Researcher: The target is ferrous iron transport protein A from the Bacteroidota/Chlorobiota group: MPLHRTKKGQRIRIHSMPHGPLRAQFIRMGISEGDSATCFERLPGGTVVLQKNRQQIAIGRSLANEILIVIVDESKD

The starting nanobody is: QVQLVESGGGSVQAGGSLRLSCAASGSTSSIYTMGWFRQAPGKEREGVAALLRSFGLTYYADSVKGRFTVSLDNAKNTVYLQMNSLKPEDTALYYCAASRRRFLISDEPEDYDYWGQGTQVTVSA

Modelled complex:
């Protein structure tokens, strides 16, 4: 599913990312395909804030729509 | 507290070039992303280009890719937008914007904390 559809608190794994210069930028920030992160917050306008380790990364709606993820939150139920 | 002042707008014929400047002053060390937005009459404000200072990386809207170049002069705290091969569709009020968020990749206006007053760009056929 697209990253922009995640909800606050959901743990996700990056399934695929757009190709090109922005992919390299994500890798430098420690986000690549196969990595896990948590949806820390959703901002007005659809921006998604991911938490990975101690780092928060804000990804605007347009780009969050191009990143595919899977939900991996299995803490209970 | 940050102030942004745009300059360099004006009128030009299609195919021409303009360079916009945005000088930042105040608490500029807290600014991590700077970008350009534009708003044409009757349309919503749209992202044009952005620069992420932490990595020196740039982002461009598809409609301007290959024609516009964003750059930064850190010594002057000034971001530039070089606009080449201008088209009538580029006619708009151009705004400089800045964000305090350390890691932001966005063309959404709501993600930016500071805004300039805008500078008009008019491209005639």
């Amino acid at each position: 599913m697209p990253l922009h559809r995640t909800k606050k608190g959901q743990r996700i794994r990056i399934h695929s990312m757009p190709h090109g210069p922005l992919r390299a930028q994500f890798i430098r920030m420690g986000i690549s395909e196969g990595d896990s992160a948590t949806c820390f917050e959703r901002l007005p306008g659809g921006t998604v804030v991911l938490q990975k380790n101690r780092q928060q990364i804000a990804i605007g709606r347009s780009l969050a729509n191009e990143i595919l993820i899977v939900i991996v939150d299995e803490s209970k139920d | 507290q940050v102030q942004l002042v745009e300059s360099g707008g004006g009128s030009v014929q299609a195919g021409g070039s303009l360079r916009l400047s945005c000088a930042a002053s105040g608490s500029t060390s807290s600014i991590y992303t700077m970008g350009w937005f534009r708003q044409a009459p009757g349309k919503e404000r749209e992202g044009v280009a952005a620069l992420l200072r932490s990595f020196g990386l740039t982002y461009y809207a598809d409609s301007v890719k290959g024609r516009f170049t964003v750059s930064l002069d850190n010594a002057k705290n000034t971001v530039y937008l070089q606009m080449n091969s201008l088209k009538p569709e580029d006619t708009a009020l151009y705004y400089c914007a800045a964000s305090r968020r350390r890691f932001l990749i966005s063309d959404e206006p709501e993600d930016y904390d500071y805004w300039g007053q805008g500078t008009q760009v008019t491209v005639s056929a």

Where does it sit?

Modeller: Its CDR2 faces a target helix carrying Leu22, Gln25 and Met29. CDR3 runs along the target strand containing Ile57 and Ala58 and reaches target Arg61 and Ser62. Numbering is sequential along each chain, without an antibody scheme. Every structure and binding change here is computed, not measured.

Researcher: What's F103K, in CDR3, likely to do to binding?

Modeller: Likely enhance it. Phe103 packs against target Met29, Gln55 and Ile57. Lysine keeps the Met29 and Ile57 packing and the backbone pairing with target Ala58, while adding hydrogen bonds to Gln55 and the Met29 backbone. A long chain with a polar tip seems to suit this partly polar spot. This mutant becomes the current lead.

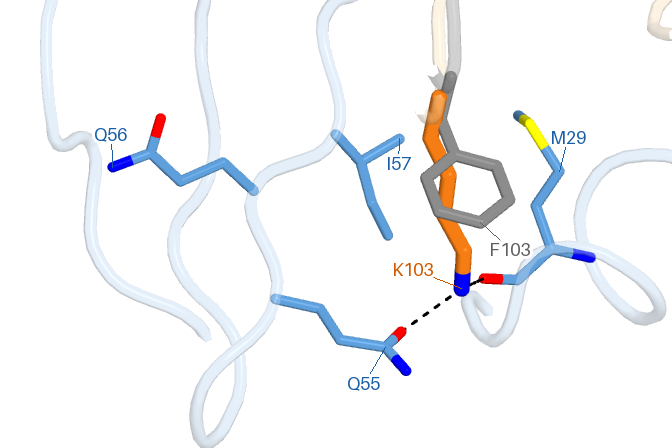
F103K beside target Met29, Gln55 and Ile57, with the old side chain gray, the new one orange and target residues blue. Only one of the repeated predictions is pictured each time, with dashes for its possible hydrogen bonds; the text follows the consensus of the predictions, so the two can differ.

Researcher: If we swap in D107L, also in CDR3, does the binder hold on any differently?

Modeller: Yes, it is predicted to hold on far better. Asp107 hydrogen-bonds to target Ser62, whereas leucine has no lasting contact. Lys103 loses its Met29 packing, but in CDR2, Leu57 gains target Phe26, and Tyr59 packs against target Leu22 and bonds to the target's Leu63 backbone. Removing the charge may let the binder settle more closely. The current lead now carries F103K+D107L.

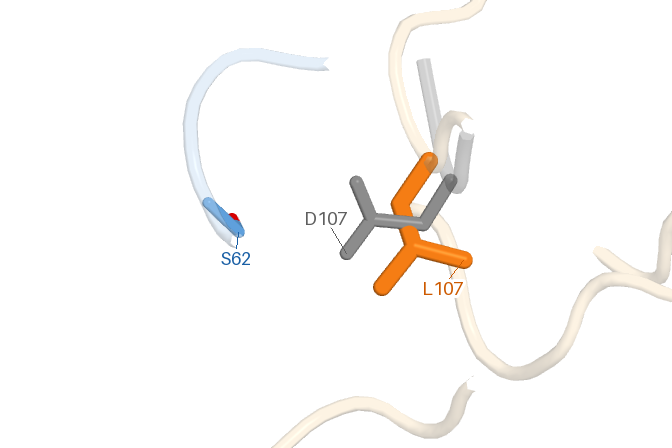
D107L beside target Ser62.

Researcher: Would Y59E be considered affinity-maturing?

Modeller: No, predicted affinity erodes sharply. Tyr59 lies against target Leu22, Ser62 and Leu63, hydrogen-bonding to Glu66 and the Leu63 backbone. The mutant has no reliable pose. Glutamate plausibly sacrifices the ring's packing and brings negative charge toward Glu66.

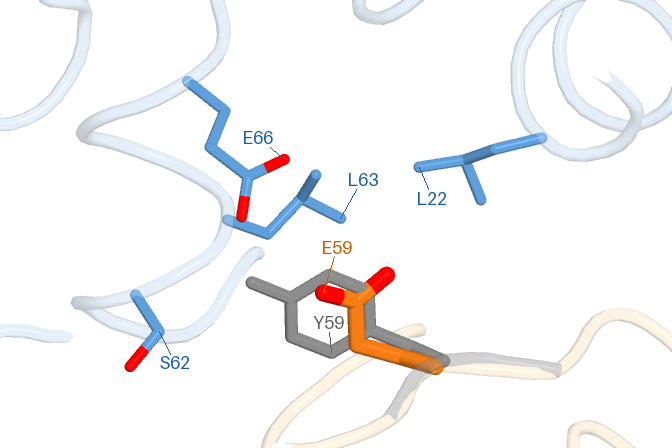
Y59E overlaid on the earlier pose, with target Leu22, Ser62, Leu63 and Glu66.

Researcher: What's R101E, in CDR3, likely to do?

Modeller: Likely diminish binding greatly. Arg101 rests against target Ala58, and with glutamate the model cannot place the binder confidently. The shorter chain may lose that contact, and the reversed charge may suit a site containing target Glu41 poorly.

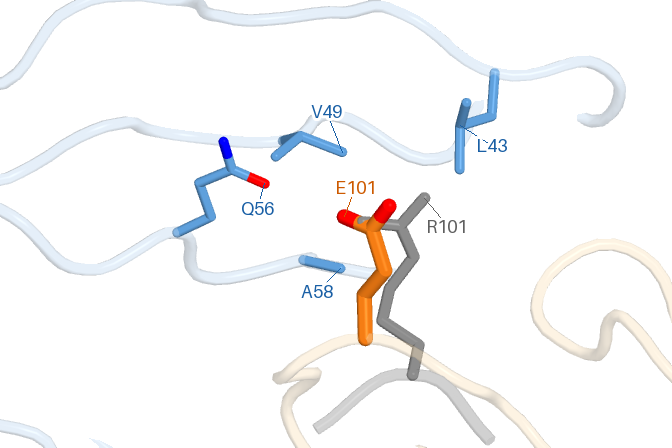
R101E with target Leu43, Val49, Gln56 and Ala58.

Researcher: With G56L+D111Y, does the binder hold on differently?

Modeller: Yes, it loses much of its predicted hold. Gly56 in CDR2 only grazes target Gln25, while Asp111 in CDR3 packs against and hydrogen-bonds to target Thr47. No dependable pose emerges. Losing that short polar contact could matter, but the two edits cannot be separated.

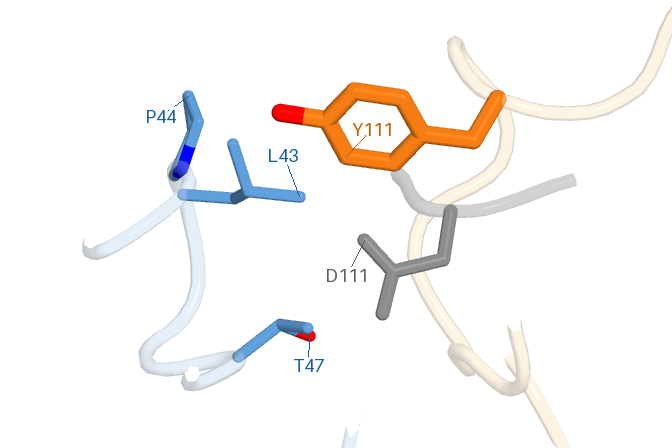
D111Y with target Leu43, Pro44 and Thr47.

Researcher: Would I105T+S106P, in CDR3, mature affinity?

Modeller: No, computed affinity drops steeply, and the pose is uncertain. Ile105 packs against target Phe26, Met29 and Leu63, and its backbone pairs with target Ala58 and Gly60. Ser106 just brushes target Thr47 and Gly60. Threonine would cover the hydrophobic patch less well, and proline could distort the adjoining backbone; either might be responsible.

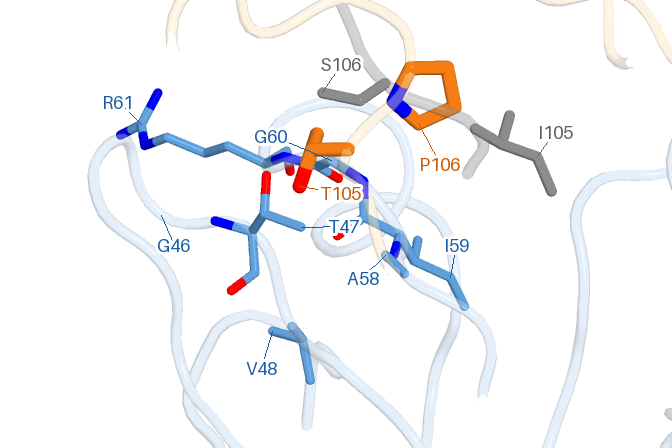
I105T+S106P overlaid on the earlier pose, with target Thr47, Ala58 and Gly60.

Researcher: What's the likely effect of I105K+D111Q?

Modeller: Likely much weaker binding, with no trustworthy pose. Lysine would put a charge where Ile105 meets the target's hydrophobic patch, and glutamine alters the length and charge of the side chain bonding to target Thr47. Neither edit is isolated.

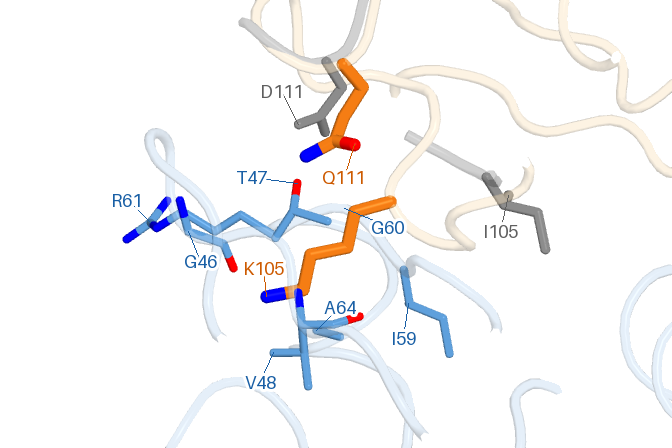
I105K+D111Q overlaid on the earlier pose, with target Thr47, Ile59 and Gly60.

Researcher: If we swap in Y59K, does the hold change?

Modeller: Yes, the predicted hold is far weaker, and the binder's placement is unclear. Lysine could in principle pair with target Glu66, yet it fares badly, as glutamate does. That suggests the ring's packing against target Leu22 and Leu63 matters more than charge.

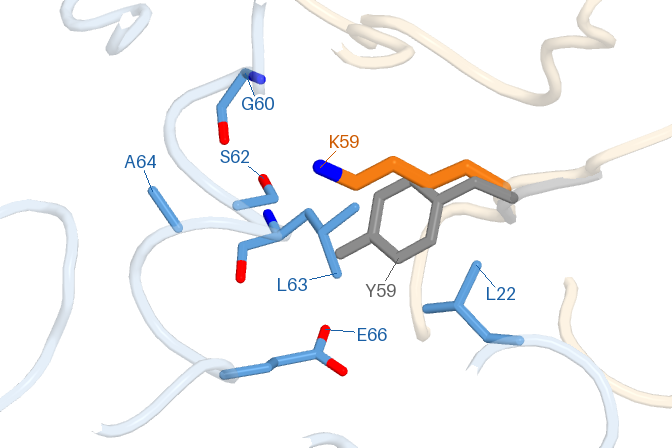
Y59K overlaid on the earlier pose, with target Leu22, Leu63 and Glu66.

Researcher: Would Y59V count as affinity-maturing?

Modeller: No, it erodes modelled affinity, though less severely. Valine keeps only target Leu63 from tyrosine's contacts, and binder Leu57 loses target Phe26. Binder Glu108 gains a bond to the target's Ser62 backbone, and binder Asp62 is no longer close to the like-charged target Glu66, but these apparently don't compensate. A small hydrophobic group seems to do only part of tyrosine's job.

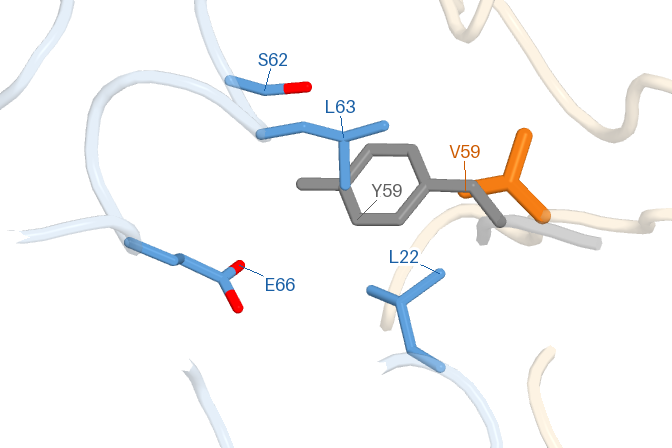
Y59V with target Leu22, Ser62, Leu63 and Glu66.

Researcher: What's L104W, in CDR3, likely to do?

Modeller: Likely diminish binding greatly. Leu104 packs against target Ala58, between the two binder residues that pair with the target's backbone. Tryptophan yields no convincing pose, perhaps because its bulk keeps the backbones apart.

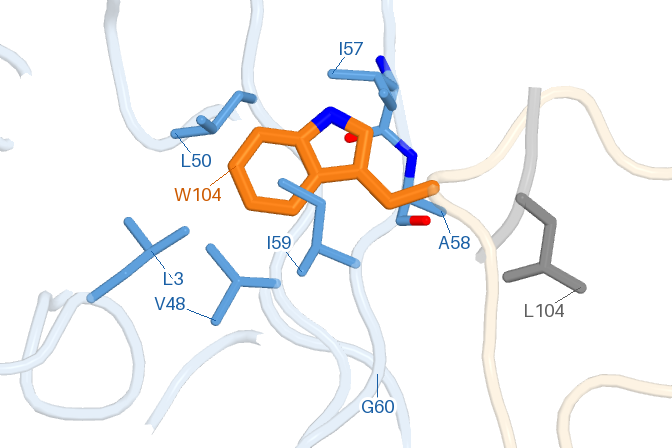
L104W overlaid on the earlier pose, with target Ile57, Ala58 and Ile59.

Researcher: Does the binder hold on differently with L104A+S106F?

Modeller: Yes, it is predicted to hold far less well, without a settled pose. Alanine trims the side chain resting on target Ala58, while phenylalanine adds a ring where serine skims target Thr47 and Gly60. Lost packing, crowding or both could explain it.

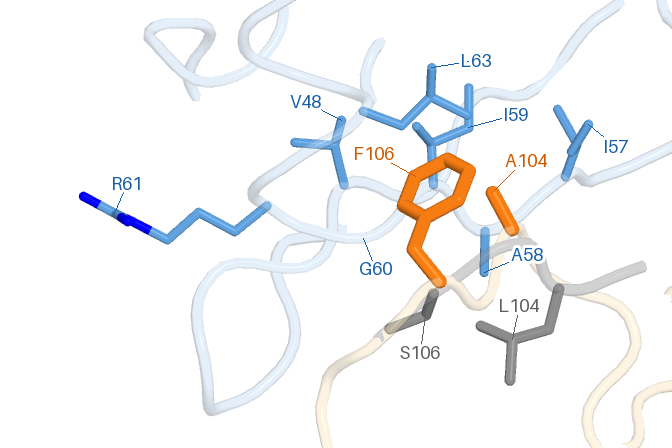
L104A+S106F overlaid on the earlier pose, with target Ala58, Gly60 and Arg61.

Researcher: Would L52Y+R101K mature affinity?

Modeller: No, predicted affinity falls a long way, and the pose is unresolved. Leu52 in CDR2 hardly reaches target Met29, so tyrosine may lack room or disturb the loop. Lysine retains Arg101's charge beside target Ala58 but changes its shape. These contacts don't identify the cause.

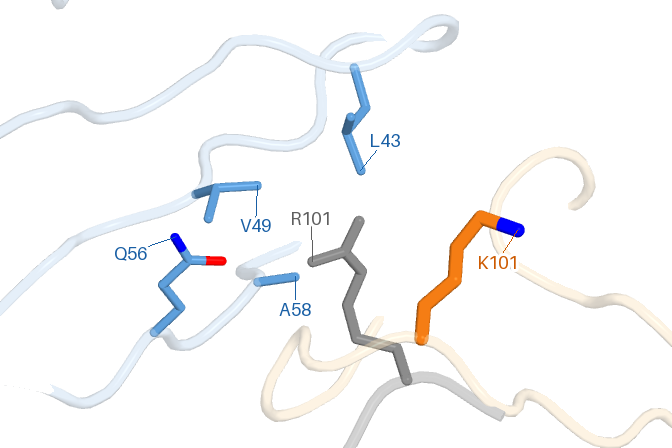
R101K overlaid on the earlier pose, with target Leu43, Val49 and Ala58.

Researcher: What's L57S, in CDR2, likely to do?

Modeller: Likely weaken binding a great deal. Leu57 nestles among target Leu22, Gln25, Phe26 and Met29, and with serine no credible pose is found. A small polar side chain probably leaves this mostly hydrophobic helix face uncovered.

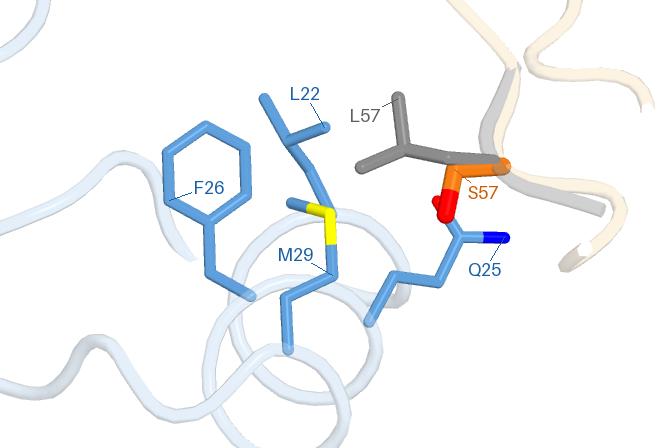
L57S overlaid on the earlier pose, with target Leu22, Gln25, Phe26 and Met29.

Researcher: And if we swap in L57P?

Modeller: Much of the predicted hold is lost, and the placement is again doubtful. Proline is nonpolar, but lacks leucine's reach toward the target helix and constrains the loop. Together with serine, this suggests the position needs a projecting hydrophobic side chain.

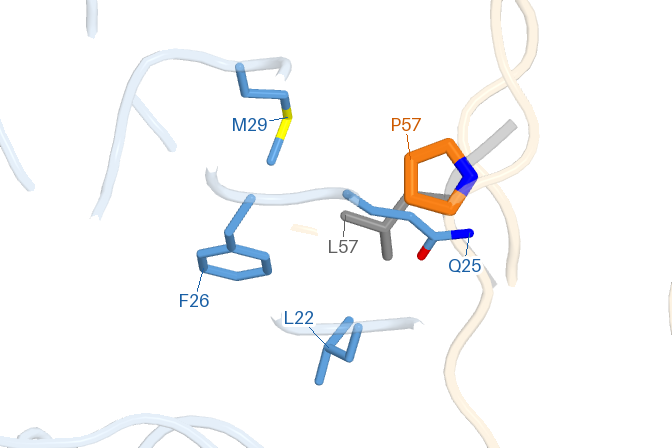
L57P overlaid on the earlier pose, with target Leu22, Gln25, Phe26 and Met29.

Researcher: Would S106R be considered affinity-maturing?

Modeller: No, computed affinity erodes heavily, with no firm pose. Serine's light contact with target Thr47 and Gly60 explains little by itself. Space beside the paired backbones may be tight, which would also fit the mutants containing proline or phenylalanine here.

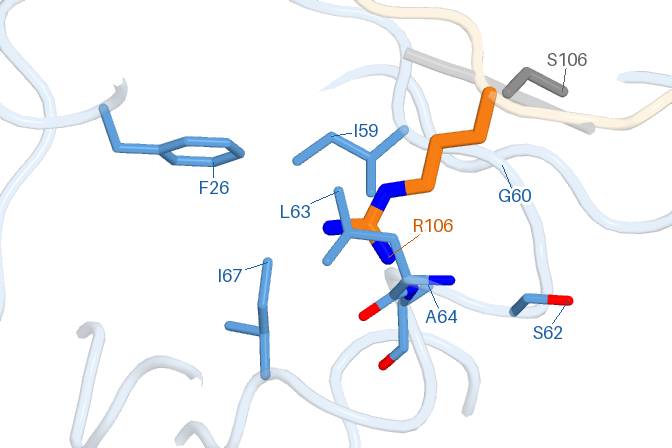
S106R overlaid on the earlier pose, with target Gly60, Ser62 and Leu63.

Researcher: What's G56Y likely to do to binding?

Modeller: Likely nothing much. Tyrosine, like glycine, only grazes target Gln25, so the ring presumably points away from the interface. The current lead stays as it is.

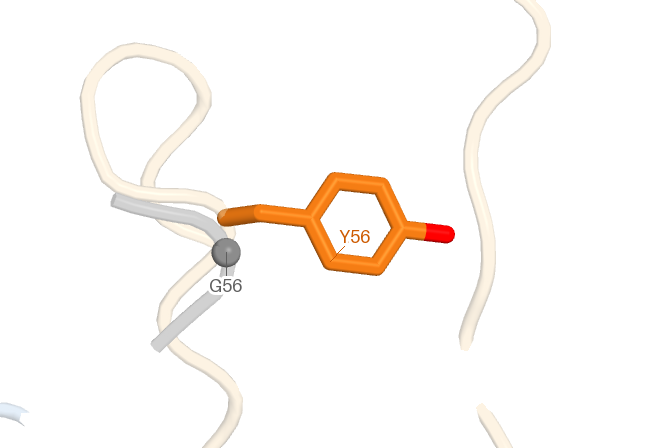
G56Y, with no target residue close enough to be drawn.

Researcher: If we swap in G56R+K103I, does the binder hold on differently?

Modeller: Yes, it is predicted to hold on better. Arg56 still scarcely meets target Gln25. Ile103 replaces lysine's hydrogen bond to target Gln55 with packing, keeping the target Ile57 contact and Ala58 backbone pairing. Binder Tyr59 gains a bond to target Ser62, while binder Phe55 loses its packing against target Arg28. A polar tip at 103 thus appears dispensable, though neither edit can be credited alone. Both join the current lead.

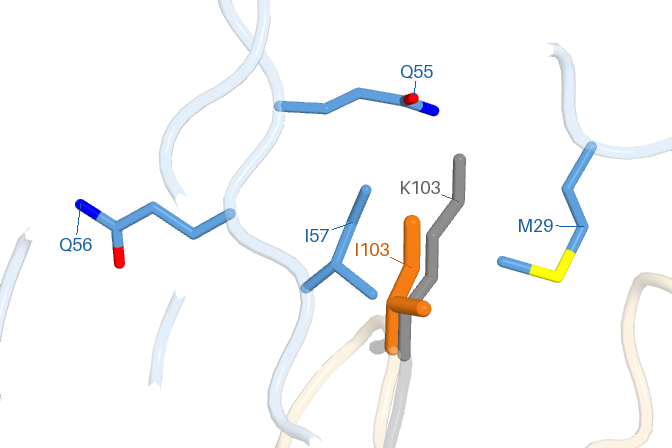
K103I with target Met29, Gln55 and Ile57.

Researcher: Would F55D+Y59W, both in CDR2, mature affinity?

Modeller: No, predicted affinity erodes sharply. Asp55 gains a salt bridge to target Arg28 and a hydrogen bond to target Gln25, but gives up phenylalanine's Met29 packing. Trp59 keeps only target Leu22, losing tyrosine's hydrogen bonds and Leu63 contact. Binder Ile105 gains target Leu22, while binder Leu57 loses target Phe26. The new contacts apparently don't repay the losses, whichever edit costs more.

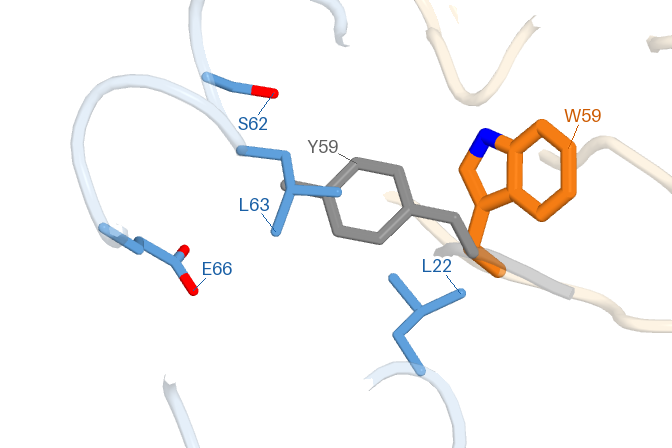
Y59W with target Leu22, Ser62, Leu63 and Glu66.

Researcher: What's D111R likely to do?

Modeller: Likely diminish binding greatly, leaving no reliable pose. Arginine replaces the short acidic group bonded to target Thr47 with a long positive one. Losing that fit could also contribute in the mutants carrying tyrosine or glutamine here.

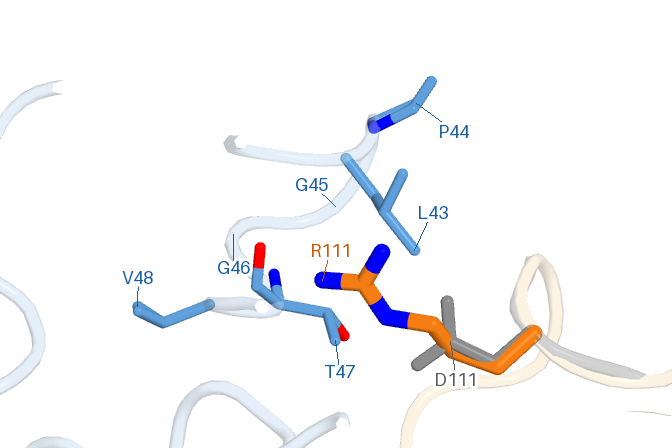
D111R overlaid on the earlier pose, with target Leu43, Pro44 and Thr47.

Researcher: Which design comes out best overall?

Modeller: The one carrying G56R+F103I+D107L relative to the start. It has a confidently modelled interface and is predicted to bind far better: QVQLVESGGGSVQAGGSLRLSCAASGSTSSIYTMGWFRQAPGKEREGVAALLRSFRLTYYADSVKGRFTVSLDNAKNTVYLQMNSLKPEDTALYYCAASRRRILISLEPEDYDYWGQGTQVTVSA

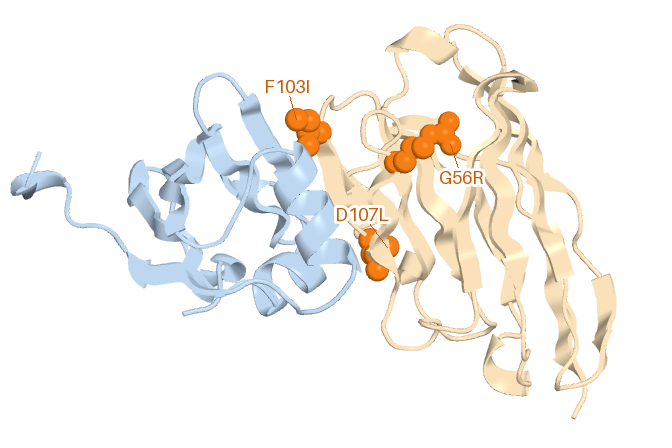
The final complex, with the target pale blue, the binder pale orange and side chains differing from the start as orange spheres.

Researcher: What does this target want from a binder?

Modeller: The predictions favor hydrophobic cover for target Leu22, Phe26, Met29 and Leu63, supplied by binder Phe55, Leu57, Tyr59 and Ile105. Tyrosine at 59 combines that packing with hydrogen bonds to target Ser62, Glu66 and the Leu63 backbone.

In CDR3, they favor backbone pairing with target Ala58 and Gly60, with isoleucine or lysine at 103, a medium-sized leucine at 104 and a small serine at 106. Around these, they favor Arg101, which forms a salt bridge with target Glu41 in the final model, Asp111 against target Thr47, and leucine over aspartate at 107. Binder position 56 can accommodate large side chains.

They disfavor charge or reduced size at binder position 59, serine or proline at 57, added bulk at 104 or 106, and charge reversal at 101 or 111.